Client: The target is an HPt domain-containing protein from Gammaproteobacteria: MRRLNSTQGVEPRRHSADGPELGERSMLNLIAATAPDQFSSFVVDLDEAISRWMSAAENESPGCLEQELSRMHALKSVTSALGSCRIADACENLADALRSGEAIGSVRLRGCALAISAKRLLGRTTGQSLTGGR

The starting antibody Fv, numbered sequentially along each chain, is: VH: QVQLVQSGGGLVQPGGSLRVSCAASGFTDVVLGYDWVRQAPGKGFEWVGRSESFTEEGTTEYAASVRGRFTISRHTSEDLLYLELNTVKTEDTAVYFCARESLTRSPGSSSPQPEYIWGQGTMVTVSS VL: DIQMTQSPSSVSASVGDRVIITCRASQGISNYLAWYQQKPGRAPRLLIYDASTLQSGVPSRFSGRGSGTEFTLTINSLQPEDFATYYCQQDLFWPLTFGGGTKVEIK

Structure prediction before any mutation:
């Protein structure tokens, strides 16, 4: 009986010990090191891309499961420049929530919360004003 | 309506330990994280630490003044937040507040609405 | 650490007065600035976030302005329930830091 309902049949999720800091091989760190004159523009563009994701999640009509899964994977792609394993895992958890039948509106709201956290990580890590004078 | 109800606290001797608790009640939307903030008698506020919620385990950050001595932990199934104060000093005497940052969607609005709700505070007194 | 400097430290005012409180950050914090109200023996209450956005349920006589390093909270037509201590707080950099407070007292 051990193999039918055993937790051994379900692989435990592995989480990196990596905290909210930028990953050492992040695109953000690469640009800081190799193209520092492009860094400020990249930070602004990244922040705007995250904001566009939030706006779309807020304003677009609900799609089918495949479209909403694509939306959550887009968040993972946009935030990947930060190199955060925790953010990447959280994006996959959003996709898993959709697959398990959780309501689209609820999953999108969690995506917006994650996007806000990503924008804060970006701002803290770069020490740069992201939205001055808006 | 969401309320944060705090418990624990009280008198403790220098070098001792105690735990303060924070429990959320009512409807829960999406939680971004919890903060612990303290206010010494007659003084302003000092941030103690934060537990972020964007992963299942979250990430915990601490102020330098408490790092290594205090521990923030969560009981996710019950929305309980704990602050364990160890190796306490007289300068840790303060009212300790928990606060919860969340997003909600109001009826008639398509935009996420941020909330930051504070508990009532609990007094911790470190004295011989 | 970002130092947040509030002024004045206290103000005596009458009901109906306009009260202006200033907060300065030791380095740029964009619009990541919140304002809180605290009455004695009570938890703080969030009034304004993102420098200028009113929290839900906060009266419109409260307003916030500023960006970068200089910020203001304005209370138009002070009401009896507005006698309290007000704090600014930056929300961009760890550790999160607060201003020293401004006590608004009855004249």

Consultant: All structures and shifts in binding discussed here are predictions, not measurements.

Client: The first step pairs heavy E101Y with light S30N. Heavy E101, in CDR-H3, forms a salt bridge with target R120, while light S30, in CDR-L1, grazes target R134. What's the predicted effect on binding?

Consultant: Negative, and strongly so. The antibody sits differently, with heavy Y101 against target I116 and R120, and light N30 brushing target V44 and D47. Losing the charge pairing is a plausible cause. The starting design stays.

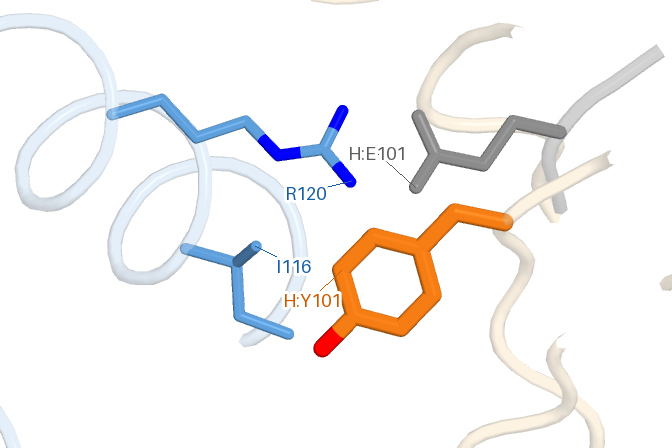
Heavy E101Y beside target I116 and R120, with the old side chain gray, the new one orange and target residues blue. Here and below, any dashes link polar atoms that lie close in one sampled model; the text counts only contacts that most of the models share.

Client: Assume heavy F54L and light D91E are introduced. Heavy F54, in CDR-H2, rests on target L114 and S117; light D91, in CDR-L3, has no stable contact. Is binding predicted to drop?

Consultant: No, it's predicted to stay about level, and neither change is kept. Heavy L54 meets target A113, light E91 finds no partner, and heavy S111 loses its hydrogen bond to target E58. Leucine may be an adequate hydrophobic substitute here.

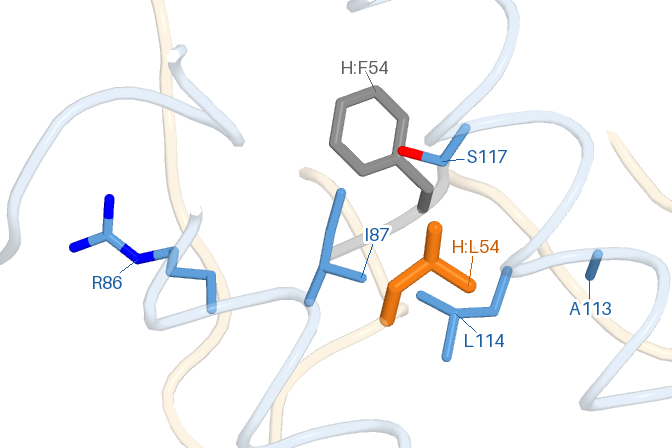
Heavy F54L with target A113, L114 and S117.

Client: Heavy E56, in CDR-H2, makes no lasting contact, and light W94, in CDR-L3, lies against target R124. Might a variant with heavy E56P and light W94F be expected to bind more poorly?

Consultant: No, better binding is expected, making this the best design so far. Light F94 still meets target R124, which gains a hydrogen bond from the light L92 backbone. Heavy P56 has no steady partner. The smaller ring or the stiffer proline may help the antibody settle, but their effects can't be separated.

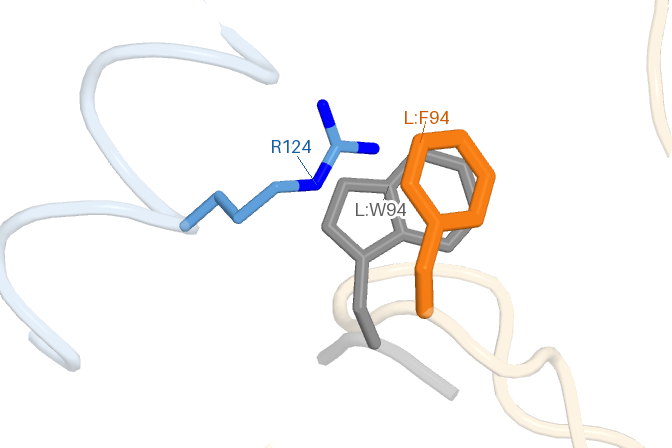
Light W94F beside target R124.

Client: Take heavy E101Q and S110K, both in CDR-H3, where the old residues respectively pair with target R120 and skim target E58. Is predicted binding better, worse or the same, compared with the best design so far?

Consultant: Far worse, so both are dropped. Heavy Q101 holds target R120 by only a hydrogen bond, and heavy K110 skims target E58 and N59. Light D91 gains a salt bridge to target R120, but heavy R50 nears the similarly charged target R124. A more positive binder probably suits this arginine-rich surface poorly.

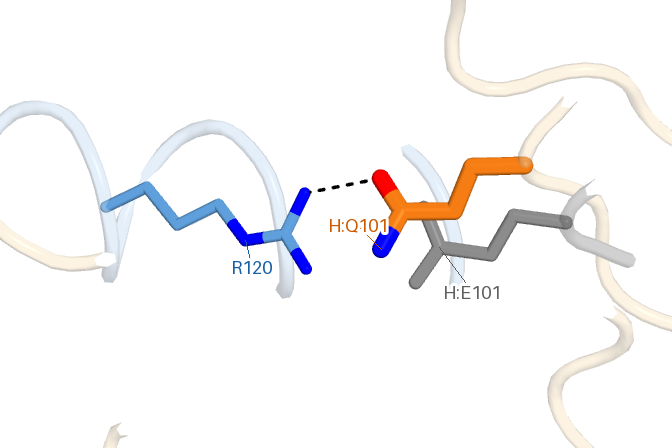
Heavy E101Q beside target R120.

Client: Heavy L32, in CDR-H1, nestles against target A113 and I116, and heavy E57, in CDR-H2, just reaches target R86. Could heavy L32F with E57Y boost binding?

Consultant: No, predicted binding falls sharply, and the pair is discarded. Heavy F32 keeps the same partners, while heavy Y57 lies on target P20 and S117, hydrogen-bonding to the latter's backbone. CDR-H2 gains further contacts, but light F94 leaves target R124. The bulkier rings may pull the antibody out of a better position.

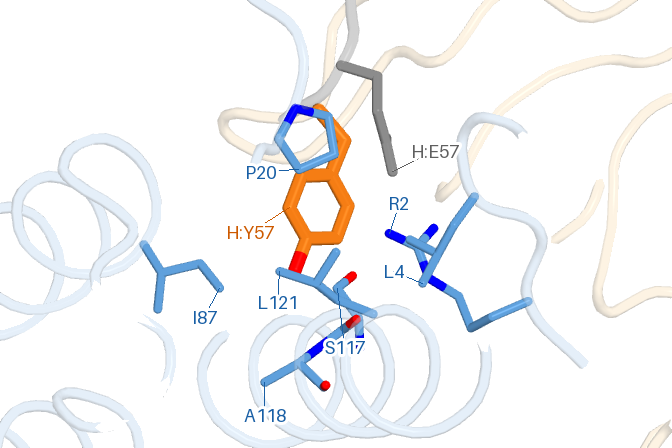
Heavy E57Y near target P20 and S117, with the old binder overlaid on the new pose.

Client: Heavy P56 has no steady partner, and light F94 leans on target R124. What's the predicted effect of heavy P56E with light F94G?

Consultant: Strongly negative, so proline and phenylalanine stay. The antibody shifts, with heavy E56 grazing target N93 and light G94 grazing target N5 and T7. Contacts appear at target R2, but light L92 loses its hydrogen bond to target R124. Glycine offers no side chain to support that arginine, which may account for part of the loss.

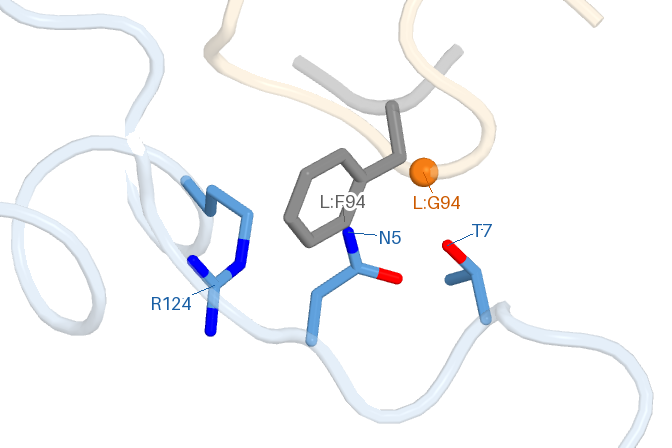
Light F94G with target N5, T7 and R124.

Client: Suppose heavy L32F comes with light S30E. The leucine contacts target A113 and I116; the serine now touches target S129 and hydrogen-bonds to the target L130 backbone. Is binding predicted to drop?

Consultant: Yes, it's predicted to drop steeply, and neither is kept. No reliable pose emerges, so contacts can't explain it. Two poor results now share heavy L32F, which suggests the ring fits badly without proving it.

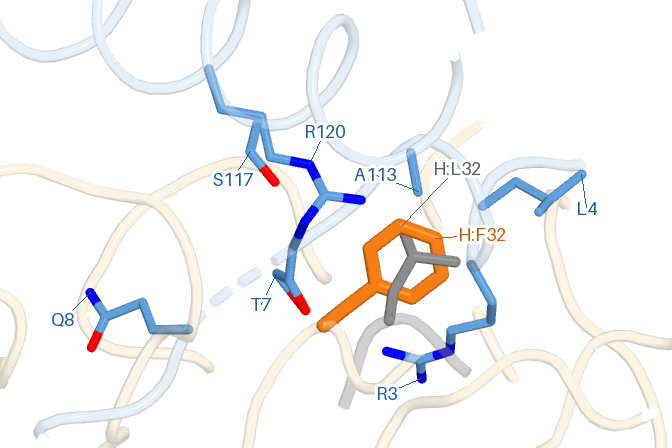
Heavy L32F with target A113, S117 and R120.

Client: Might heavy L32E with S110T be expected to bind more poorly? Again, the leucine sits on target A113 and I116, and this serine skims target E58.

Consultant: Yes, much poorer binding is expected, so both are set aside. Heavy E32 keeps target A113 and hydrogen-bonds to target S117, but loses target I116. Heavy T110 still only skims target E58. A carboxylate is costly to strip of water and probably suits this hydrophobic patch badly.

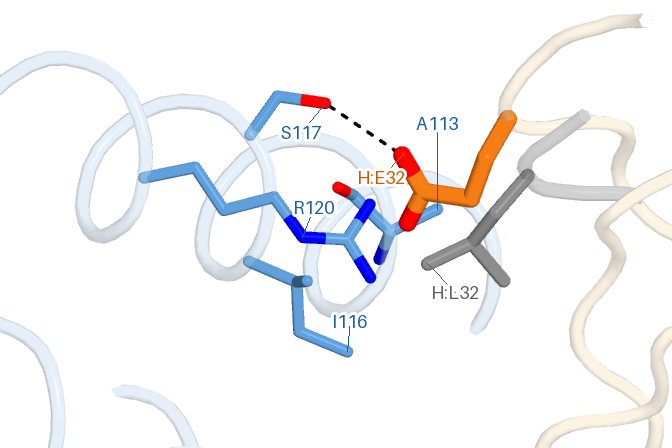
Heavy L32E with target A113, I116 and S117.

Client: Light Y32, in CDR-L1, hydrogen-bonds to the target K119 backbone and touches target G132 and G133. Light F93, in CDR-L3, covers target R124 and G127. Is light Y32L with F93I better, worse or the same?

Consultant: About the same in predicted binding, so the best design so far stands. Light L32 merely brushes target G132, and light I93 brushes target R124. The contacts don't explain why this thinner packing costs so little.

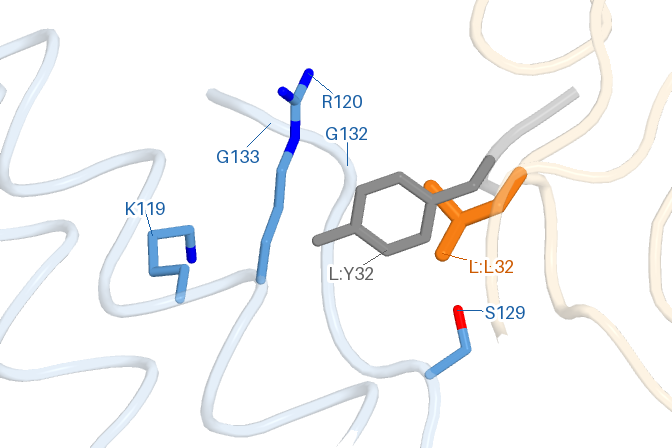
Light Y32L with target K119, G132 and G133.

Client: Could light S30I with F93W strengthen binding? The serine engages target S129 and L130, and the phenylalanine target R124 and G127.

Consultant: No, the prediction is much weaker binding, and neither carries forward. Light I30 has no stable contact, light W93 lies on target G127 and Q128, and heavy L32 loses target I116. The missing hydroxyl and the larger ring could both contribute.

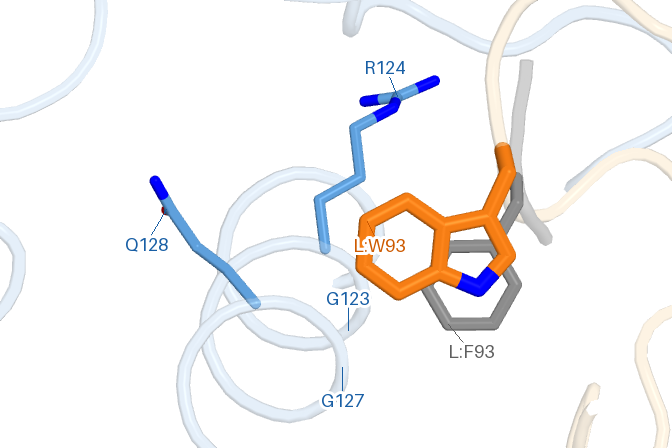
Light F93W with target R124, G127 and Q128.

Client: Heavy P112, in CDR-H3, rests against target E58 and L109, and light S30 still engages target S129 and L130. What's the predicted effect of heavy P112F with light S30N?

Consultant: Positive, and both join the best design so far. Heavy F112 keeps proline's partners, adds target R108 and C112, and hydrogen-bonds through its backbone to target E58. Light N30 only grazes target L130. The ring's broader packing looks the likelier source of the gain, though this step doesn't isolate it.

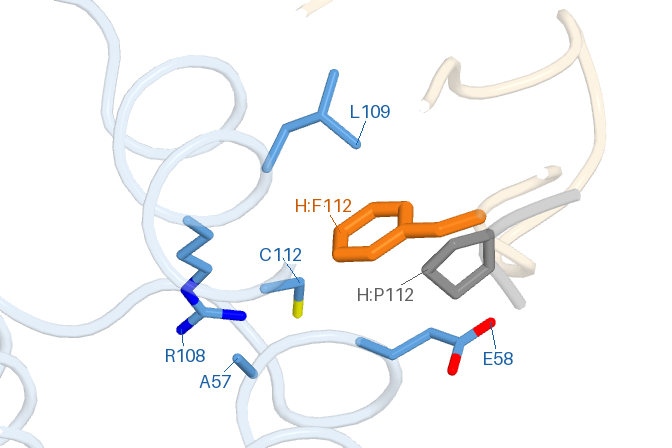
Heavy P112F with target E58, R108, L109 and C112.

Client: Assume heavy E52D and F112L are introduced. Heavy E52, in CDR-H2, now forms a salt bridge with target R124, and heavy F112 has the contacts you just described. Is binding predicted to drop?

Consultant: Yes, a large drop is predicted, so neither stays. The pose is too uncertain to read contacts from. On chemistry alone, the shorter aspartate may fail to reach the arginine, and leucine may cover less surface than the ring.

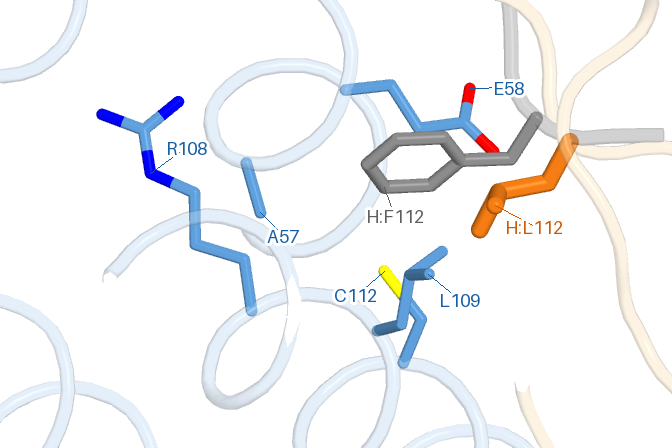
Heavy F112L with target E58, R108, L109 and C112.

Client: Light N31, in CDR-L1, has no regular partner, while light F93 covers target R124 and G127. Might light N31S with F93G bind more poorly?

Consultant: Yes, far poorer binding is expected, and both are rejected. Neither new residue holds a contact. Heavy E52 loses its salt bridge to target R124, and light Y32 comes away from target R120. Removing the ring may loosen CDR-L3 and unsettle its neighbors.

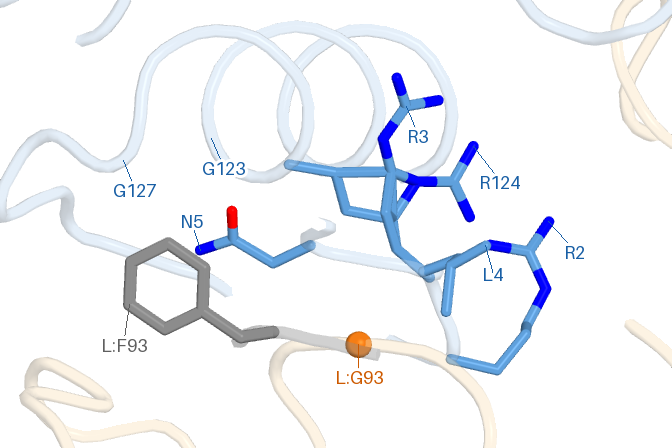
Light F93G with target G123, R124 and G127.

Client: How does heavy G58E with light F93Y compare with the best design so far? The glycine, in CDR-H2, lightly touches target R86; the phenylalanine still covers target R124 and G127.

Consultant: Predicted binding is worse, so neither is adopted. Heavy E58 finds no steady partner, and light Y93 keeps target R124 but loses target G127. Heavy S110 gains a hydrogen bond to target N59, while light F94 slips off target R124. The added hydroxyl may disturb how the adjacent rings sit.

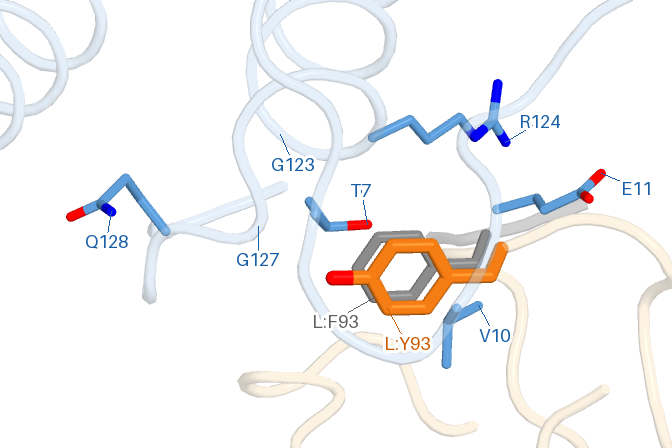
Light F93Y with target R124 and G127.

Client: Heavy P114 and Y116, both in CDR-H3, make no lasting target contact. Could heavy P114L with Y116K boost binding?

Consultant: Yes, a boost is predicted, and both are kept. Heavy L114 reaches target I116, heavy K116 has no steady contact, and the heavy P56 backbone gains a hydrogen bond to target R86. Leucine plausibly extends the hydrophobic patch, though lysine could help indirectly.

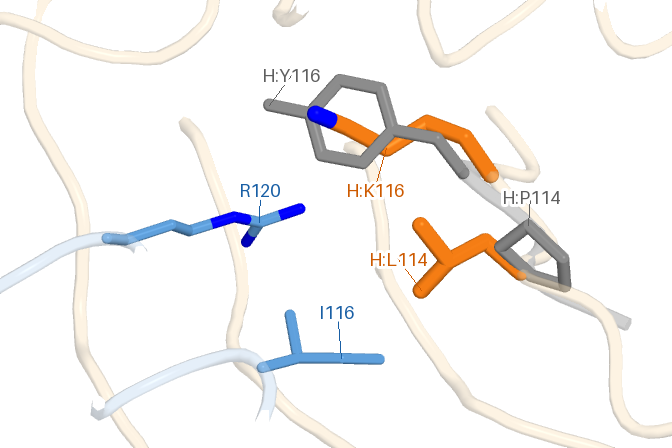
Heavy P114L and Y116K with target I116 and R120.

Client: Which design is best overall?

Consultant: The one carrying heavy E56P, P112F, P114L and Y116K with light S30N and W94F. It is predicted to bind far better than the start, with a confidently modelled interface: VH: QVQLVQSGGGLVQPGGSLRVSCAASGFTDVVLGYDWVRQAPGKGFEWVGRSESFTPEGTTEYAASVRGRFTISRHTSEDLLYLELNTVKTEDTAVYFCARESLTRSPGSSSFQLEKIWGQGTMVTVSS VL: DIQMTQSPSSVSASVGDRVIITCRASQGINNYLAWYQQKPGRAPRLLIYDASTLQSGVPSRFSGRGSGTEFTLTINSLQPEDFATYYCQQDLFFPLTFGGGTKVEIK

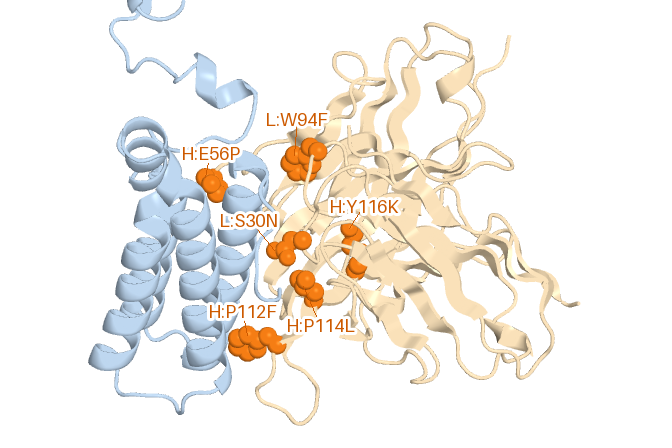
The whole final complex, with the target pale blue, the binder pale orange and side chains that differ from the start as orange spheres.

Client: So what does this target want from a binder?

Consultant: The predictions favor hydrophobic cover along the helix bearing target L109, C112, A113 and I116, supplied by aliphatic heavy V30, L32, L103 and L114 and aromatic heavy F112. They favor acids at heavy E101 and light D91 to pair with target R120. Around target R124, they favor phenylalanines at light 93 and 94 and a backbone hydrogen bond from light L92. At the edges, heavy P56 fits against target R86 and I87, and polar light N30 hydrogen-bonds to the target L130 backbone.

The predictions argue against losing the acid at heavy 101, placing a ring or an acid at heavy 32, enlarging light F93, or cutting light 93 or 94 down to glycine. Because the changes come in pairs, each of these preferences remains an inference.